User: The target is a DUF6916 family protein from an uncultured Litoreibacter species, possibly just one domain of it: MFDFEPDHFEQIIGQQVLVSDGQNQLTLIVEDVKIRDKGPATSSLGAPATPSGFRQSFSVGLRGPVDPILPDRVCQMELPRFGVHELFISPYSADDAGTYYEIVFA

The starting binder is a nanobody: QVQLVESGGGLVQPGGSLRLSCAASRSIAGFDRVGWYRQAPGKERESVASHFRSGRTYYADSVKGRFTISRDNAKNTVYLQMNSLKPEDTAVYYCTTYNKPERERSWGQGTQVTVSS

Structure prediction before any mutation:
Amino acid sequence: MFDFEPDHFEQIIGQQVLVSDGQNQLTLIVEDVKIRDKGPATSSLGAPATPSGFRQSFSVGLRGPVDPILPDRVCQMELPRFGVHELFISPYSADDAGTYYEIVFA
Amino acid sequence: QVQLVESGGGLVQPGGSLRLSCAASRSIAGFDRVGWYRQAPGKERESVASHFRSGRTYYADSVKGRFTISRDNAKNTVYLQMNSLKPEDTAVYYCTTYNKPERERSWGQGTQVTVSS
């Protein structure tokens, strides 16, 4: 697994990410990167937490279309500059303008 | 930080119903997402249902048509109505909330649901 750091996602803020869950393909837009204190103890439904190589835990916010809602799961994501990776995404909000996702790197 | 306390679990026969409740220590009206996860012995936690502040909902395929999530903002309570229960629904059920500004998730301690023939 590629060792992601905040700078990798900061380089692609505003850019498109293609996401596939095996049935749907969606385009998400990278909106922000937040540096976090040590995050929640567990990744509740995804791949195990990725150890070592991270300076701090961080989260990446992404905006997607109103429908469909991708559930909490590992998806294939094609990132600008960084290729295809399997990453756990979670919807954290949904309204009339879109569905908003996060990726947490512990 | 919000504290969450689940209740309403127990032992029930296949085909039965249970209603889980999740009491929050403060207002849930502003929370962008409230939801239920479950974890069966030896398995990873999985998302069962979510209710977004906009009124939109999500359900896992395994529970669609049988489970209904709701929130009562006046009572600061999230519910999961579980109908037509199956042995496969046996798990610890966790309530979770998500607060958009901090993108912080809170978890309850869980309530056991056992569906046994």

Where do they meet?

Advisor: The site includes the target's strand residues Ser90, Pro91, Tyr92, Ser93, Ala94 and Asp95, loop residues Val66, Asp67, Ile69, Pro71 and Asp72, and a charged group of Asp32, Lys34 and Glu102. Numbering is sequential along each chain, with no antibody scheme applied. Every structure and every gain, loss or tie here is computed rather than measured.

User: The first candidate is p.Arg33Ser. In CDR1, binder Arg33 forms a salt bridge with target Asp72, hydrogen-bonds to the Pro91 backbone and lies against Pro91 and Tyr92. How does binding shift, if at all?

Advisor: Predicted binding shifts downward, and no reliable pose emerges. Serine probably lacks the reach and charge to link those target residues.

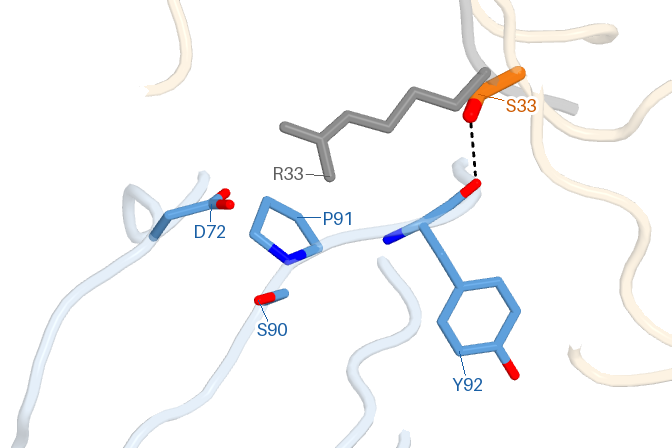
Binder p.Arg33Ser near target Asp72, Pro91 and Tyr92, with the old side chain gray, the new one orange and target residues blue. In every panel, a dashed line is a polar contact in that particular model; the discussion ignores those that don't recur across predictions.

User: Binder Phe52, in CDR2, rests on target Ile69, Pro91, Ser93 and Ala94. Does p.Phe52Leu undermine what the starting design does well?

Advisor: Yes, it severely undermines predicted binding, leaving the placement uncertain. Leucine stays hydrophobic, but may be too small to replace the ring's broad face.

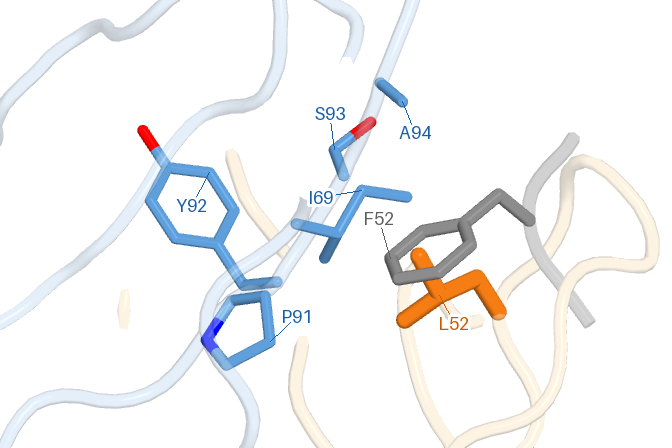
Binder p.Phe52Leu beside target Ile69, Pro91, Ser93 and Ala94.

User: Binder Arg56, in CDR2, pairs with target Asp67, hydrogen-bonds to Thr99 and the Val66 backbone, and touches Val66, Ile69 and Ala94. Gain, loss or no change from p.Arg56Lys?

Advisor: Essentially no predicted change. Lysine keeps the Asp67 salt bridge, Val66 hydrogen bond and Ile69 contact, suggesting that a long, positive side chain suffices. The starting design stays.

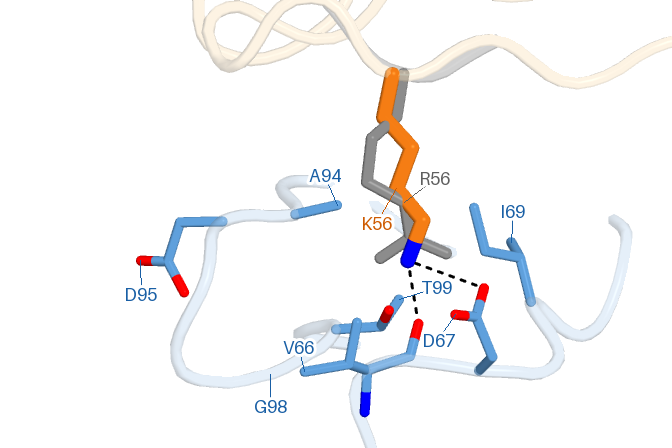
Binder p.Arg56Lys near target Val66, Asp67, Ile69 and Thr99.

User: Does p.Phe52Ser, replacing the binder's ring over target Ile69, Pro91, Ser93 and Ala94, impair binding?

Advisor: Yes, predicted binding is badly impaired, with no dependable pose. A small polar side chain would presumably leave this largely nonpolar patch uncovered.

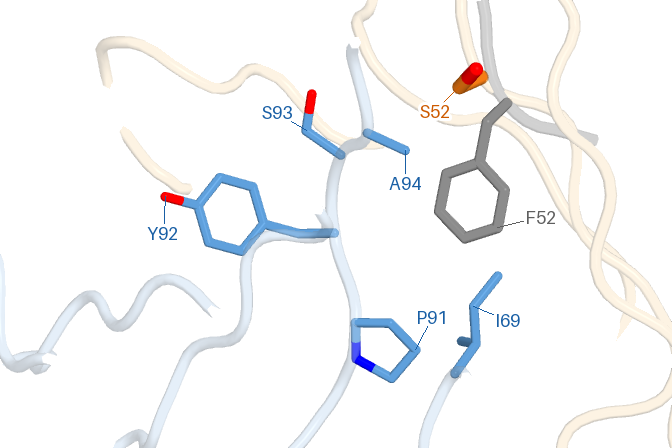
Binder p.Phe52Ser near target Ile69, Pro91 and Ala94.

User: Tell me plainly whether p.Phe52Ile, on that same target patch, helps or harms.

Advisor: It harms predicted binding greatly, and the complex is again uncertain. With both leucine and isoleucine falling short, the ring's size and flatness seem to matter beyond hydrophobicity.

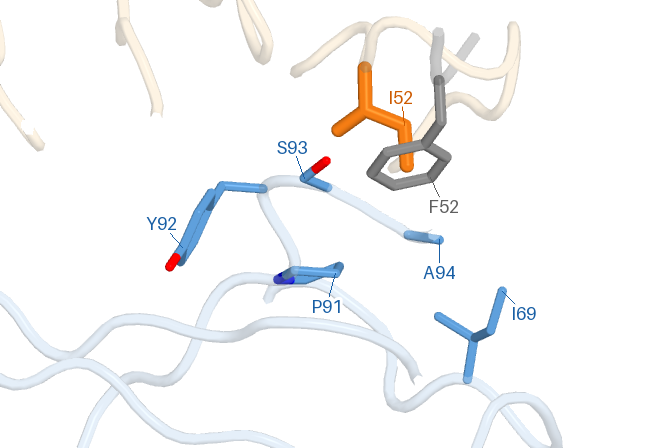
Binder p.Phe52Ile alongside target Ile69, Pro91 and Ser93.

User: Next is p.Arg33Pro + p.Ser54Arg + p.Arg103Asp. Binder Arg33 holds target Asp72 and Pro91. Ser54, in CDR2, touches target Asp95 and hydrogen-bonds to the Ala94 backbone. Arg103, in CDR3, pairs with target Asp32, bonds to Ser59 and lies against Lys34 and Tyr92. Which way does binding move?

Advisor: Sharply downward in the predictions, without a trustworthy pose. Two salt-bridging arginines go, and the new aspartate could repel target Asp32, but the mutations' shares cannot be separated.

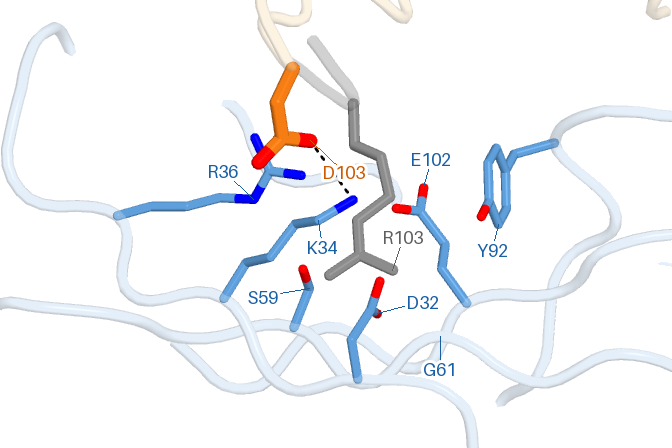
Binder p.Arg103Asp near target Asp32, Lys34, Ser59 and Tyr92.

User: Binder Thr57, in CDR2, only grazes target Ile69. Does p.Thr57Ser undermine the best design so far?

Advisor: No, its predicted binding keeps pace. Serine makes no lasting contact, and target Ile69 trades binder Phe52 for Tyr58. The lost methyl group appears dispensable, though the mutation is not carried forward.

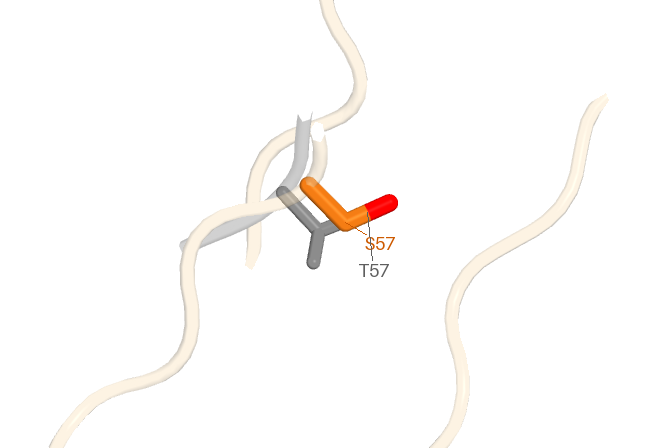
Binder p.Thr57Ser, with no target residue near enough to draw.

User: Binder Arg56 and Arg103 pair with target Asp67 and Asp32, respectively, while Tyr98, in CDR3, touches target Tyr92 and hydrogen-bonds to target Glu102. Gain, loss or no change from p.Arg56His + p.Tyr98Lys + p.Arg103Asp?

Advisor: A predicted loss, with the binder's position unresolved. Giving up two salt bridges and an aromatic contact could explain it, though no single mutation can be blamed.

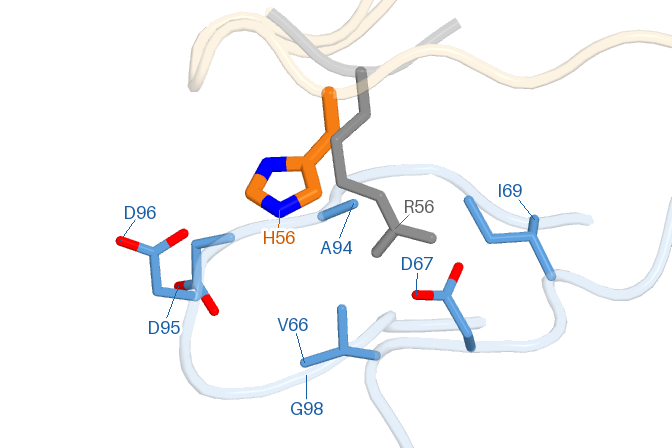
Binder p.Arg56His near target Val66, Asp67 and Ile69.

User: Binder Arg33 and CDR3's Arg105 both pair with target Asp72, while binder Glu102 has no stable contact. Does p.Arg33Pro + p.Glu102Pro + p.Arg105Ser impair binding?

Advisor: Yes, heavily, in the predictions, and no pose is convincing. Target Asp72 loses both positive partners, and the prolines may also distort the binder's loops.

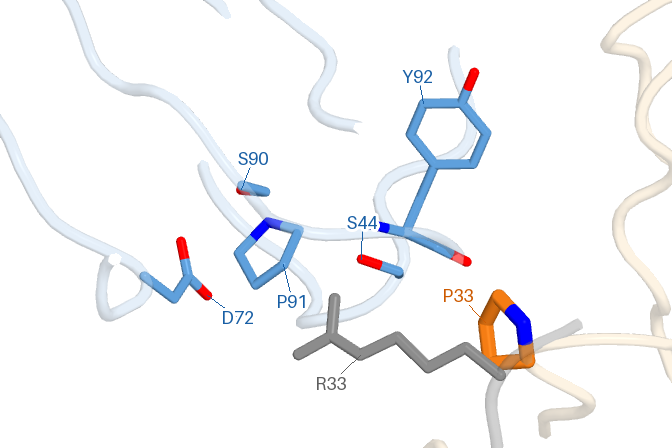
Binder p.Arg33Pro near target Asp72, Pro91 and Tyr92.

User: Does p.Arg33Asn, replacing the binder's link to target Asp72, Pro91 and Tyr92, help or harm?

Advisor: It is predicted to do great harm, with no settled pose. Asparagine can hydrogen-bond but, like serine, is short and neutral, which suggests that polarity alone is insufficient.

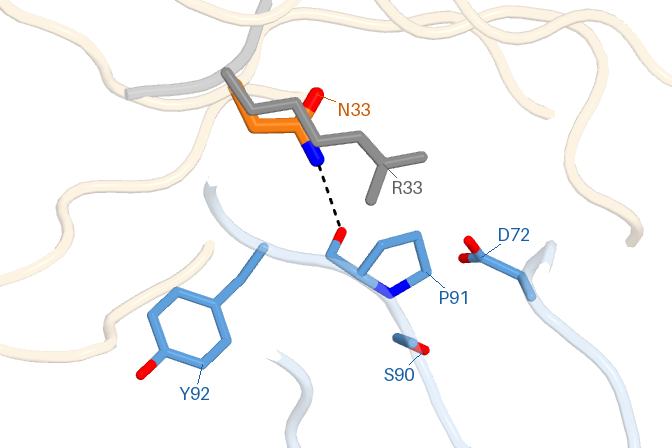
Binder p.Arg33Asn beside target Asp72, Ser90 and Pro91.

User: Binder Asp32, in CDR1, touches and hydrogen-bonds to target Ser93. Ser54 meets target Ala94 and Asp95, and CDR3's Asn99 has no regular partner. How does binding shift with p.Asp32Asn + p.Ser54Gly + p.Asn99Ser?

Advisor: Predicted binding shifts strongly upward, making this the best design so far. Asn32 still touches target Ser93, while Gly54 and Ser99 make no steady contact. Elsewhere, binder Arg56 gains a hydrogen bond to the target's Asp95 backbone, Tyr98 and Arg105 reach target Ser90, and Lys100 leaves target Tyr92. Shedding a negative charge near an acidic surface may help, as may glycine making room for Arg56, but neither mutation is tested alone.

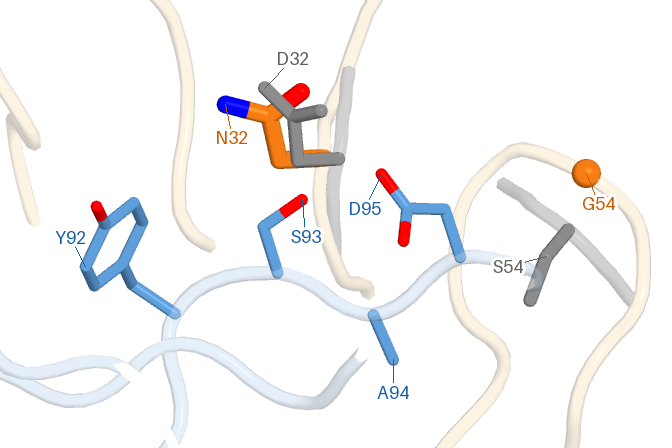
Binder p.Asp32Asn + p.Ser54Gly near target Ser93, Ala94 and Asp95.

User: Binder Phe52 covers target Ile69, Pro91, Ser93 and Ala94 here too. Does p.Phe52Leu undermine this new design?

Advisor: Yes, predicted binding falls steeply. Leucine keeps three of those partners but misses Ile69. Binder Arg56 loses its Ala94 contact and Asp95 backbone bond, and Tyr98 leaves Ser90, despite new hydrogen bonds from binder Asn32 to target Ser93 and binder Ser47 to target Asp72. The ring seems necessary to span the patch.

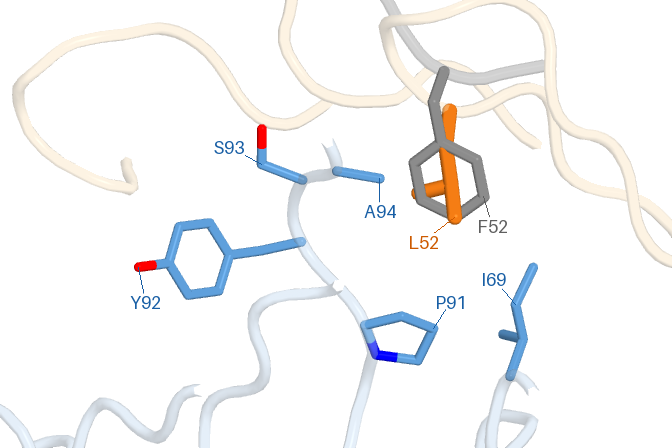
Binder p.Phe52Leu with target Ile69, Pro91, Ser93 and Ala94.

User: Binder Arg33 pairs with target Asp72, Arg56 with target Asp67, and Arg103 now with both target Asp32 and Glu102. Gain, loss or no change from p.Arg33Lys + p.Arg56Val + p.Arg103Gly?

Advisor: A large predicted loss, with no credible pose. Valine and glycine cannot form salt bridges, a likely cause, so this leaves open whether lysine alone could serve at binder position 33.

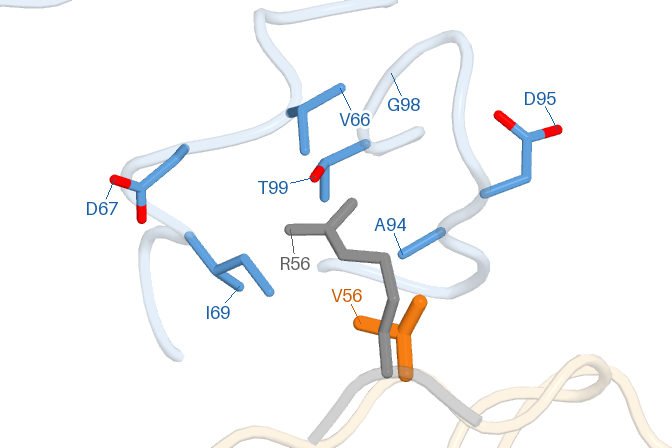
Binder p.Arg56Val near target Val66, Asp67, Asp95 and Thr99.

User: Binder Ala29, in CDR1, has no consistent target contact. Does p.Ala29Ser impair binding?

Advisor: No, predicted binding is left intact. Serine also finds no partner, which probably explains the tie, and alanine is retained.

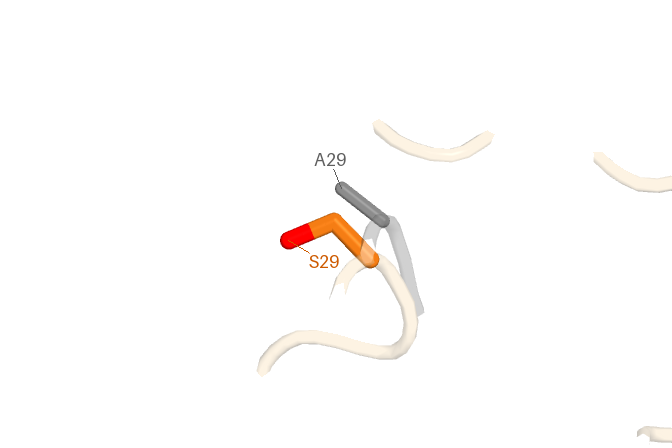
Binder p.Ala29Ser, with no target residue close enough to show.

User: Binder Asn32 sits against target Ser93. Tell me plainly whether p.Asn32Ala helps or harms.

Advisor: Neither, really, in the predictions. Alanine also touches Ser93, so the amide appears unnecessary. Asn32 stays.

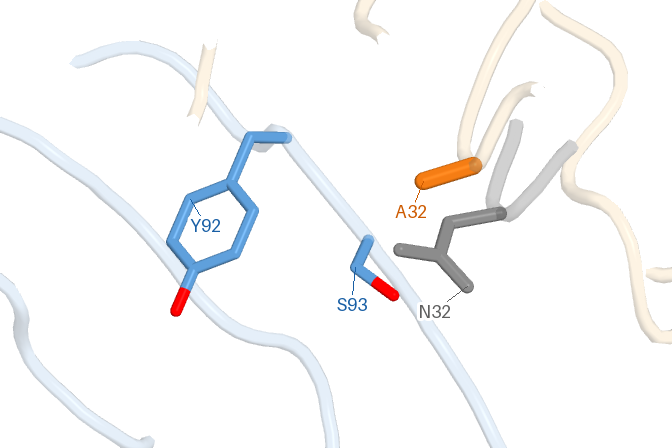
Binder p.Asn32Ala beside target Tyr92 and Ser93.

User: Binder Arg53, in CDR2, just brushes target Ala94. Does binding shift with p.Arg53Pro?

Advisor: It is not predicted to shift appreciably. Proline skims target Ser93 and Ala94. Binder Asn32 gains a hydrogen bond to Ser93 and Arg33 gains contacts with Tyr92, while Arg56 loses its Ala94 contact and Asp95 backbone bond. These changes may cancel out, and Arg53 is kept.

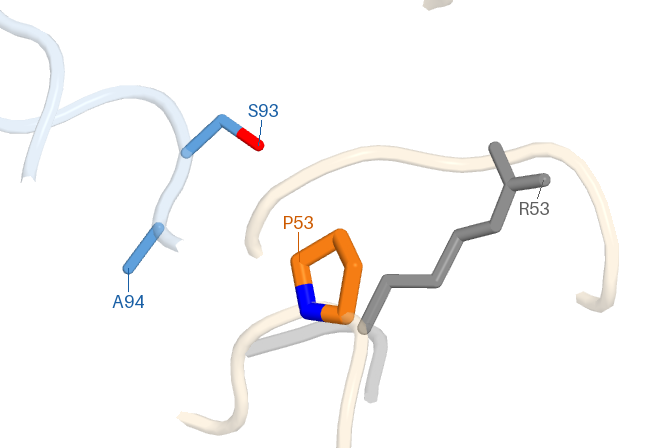
Binder p.Arg53Pro near target Ser93 and Ala94.

User: Binder Arg56 binds around target Asp67, binder Glu102 now pairs with target Lys34, and Arg105 links target Asp72 and Ser90. Does p.Arg56Val + p.Glu102Ser + p.Arg105Lys undermine the best design so far?

Advisor: Yes, predicted binding drops a long way. Valine touches only target Ala94, serine barely reaches Arg36, lysine only grazes Asp72, and binder Tyr98 leaves Ser90. All three positions lose their salt bridges, which probably explains the decline without singling one out.

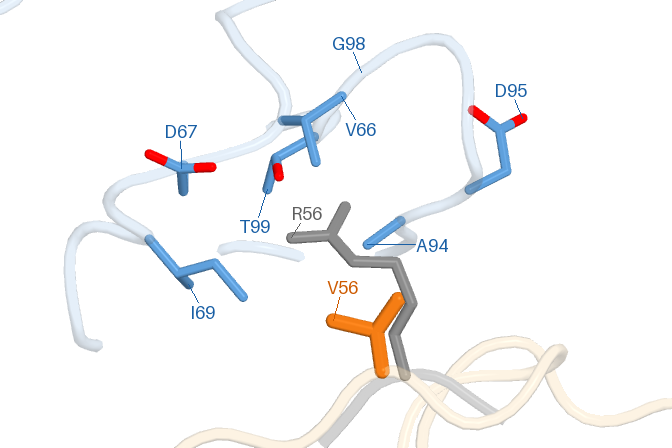
Binder p.Arg56Val with target Val66, Asp67 and Ala94.

User: Binder Lys100, in CDR3, no longer contacts the target steadily. Gain, loss or no change from p.Lys100Gly?

Advisor: A predicted gain, and the mutation is carried forward. Glycine has no steady contact either, so direct interactions do not explain it. Added flexibility might let CDR3 settle better.

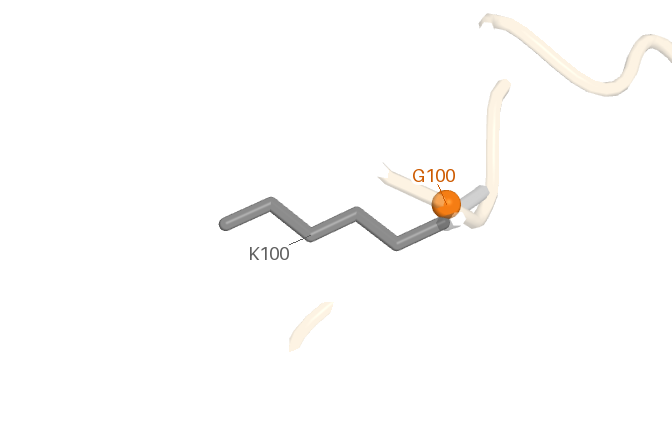
Binder p.Lys100Gly, with no target residue within drawing range.

User: Which design comes out best overall?

Advisor: The one carrying p.Asp32Asn + p.Ser54Gly + p.Asn99Ser + p.Lys100Gly, which has a confidently modelled interface and far better predicted binding than the start: QVQLVESGGGLVQPGGSLRLSCAASRSIAGFNRVGWYRQAPGKERESVASHFRGGRTYYADSVKGRFTISRDNAKNTVYLQMNSLKPEDTAVYYCTTYSGPERERSWGQGTQVTVSS

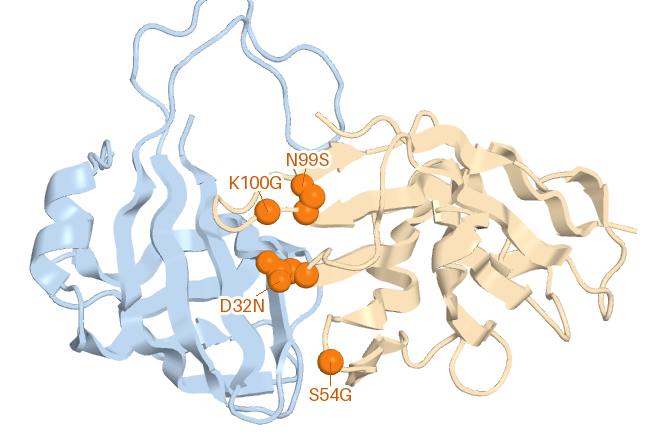
The final complex, with the target pale blue, the binder pale orange and side chains that differ from the start as orange spheres.

User: What does this target want from a binder?

Advisor: The predictions favor an aromatic ring surrounded by long, positive side chains. The firmest evidence is for binder Phe52, covering target Ile69, Pro91, Ser93 and Ala94, and binder Arg33, linking target Asp72 to the Pro91 backbone. Binder position 56 suits arginine or, at least in the starting design, lysine, facing target Asp67.

The modelled interface also uses binder Arg103 against target Asp32 and Glu102, Arg105 against target Asp72 and Ser90, Tyr98 against target Tyr92, and binder Glu102 against target Lys34. These were changed only in combinations, so their individual importance is less certain.

Binder positions 29, 32, 53 and 57 tolerate the single substitutions tried. The predicted gains come from positions around the main contacts, with glycine at 100 and the combination of Asn32, Gly54 and Ser99. The predictions argue against aliphatic or small residues at 52, short neutral ones at 33, and removing several salt bridges at once.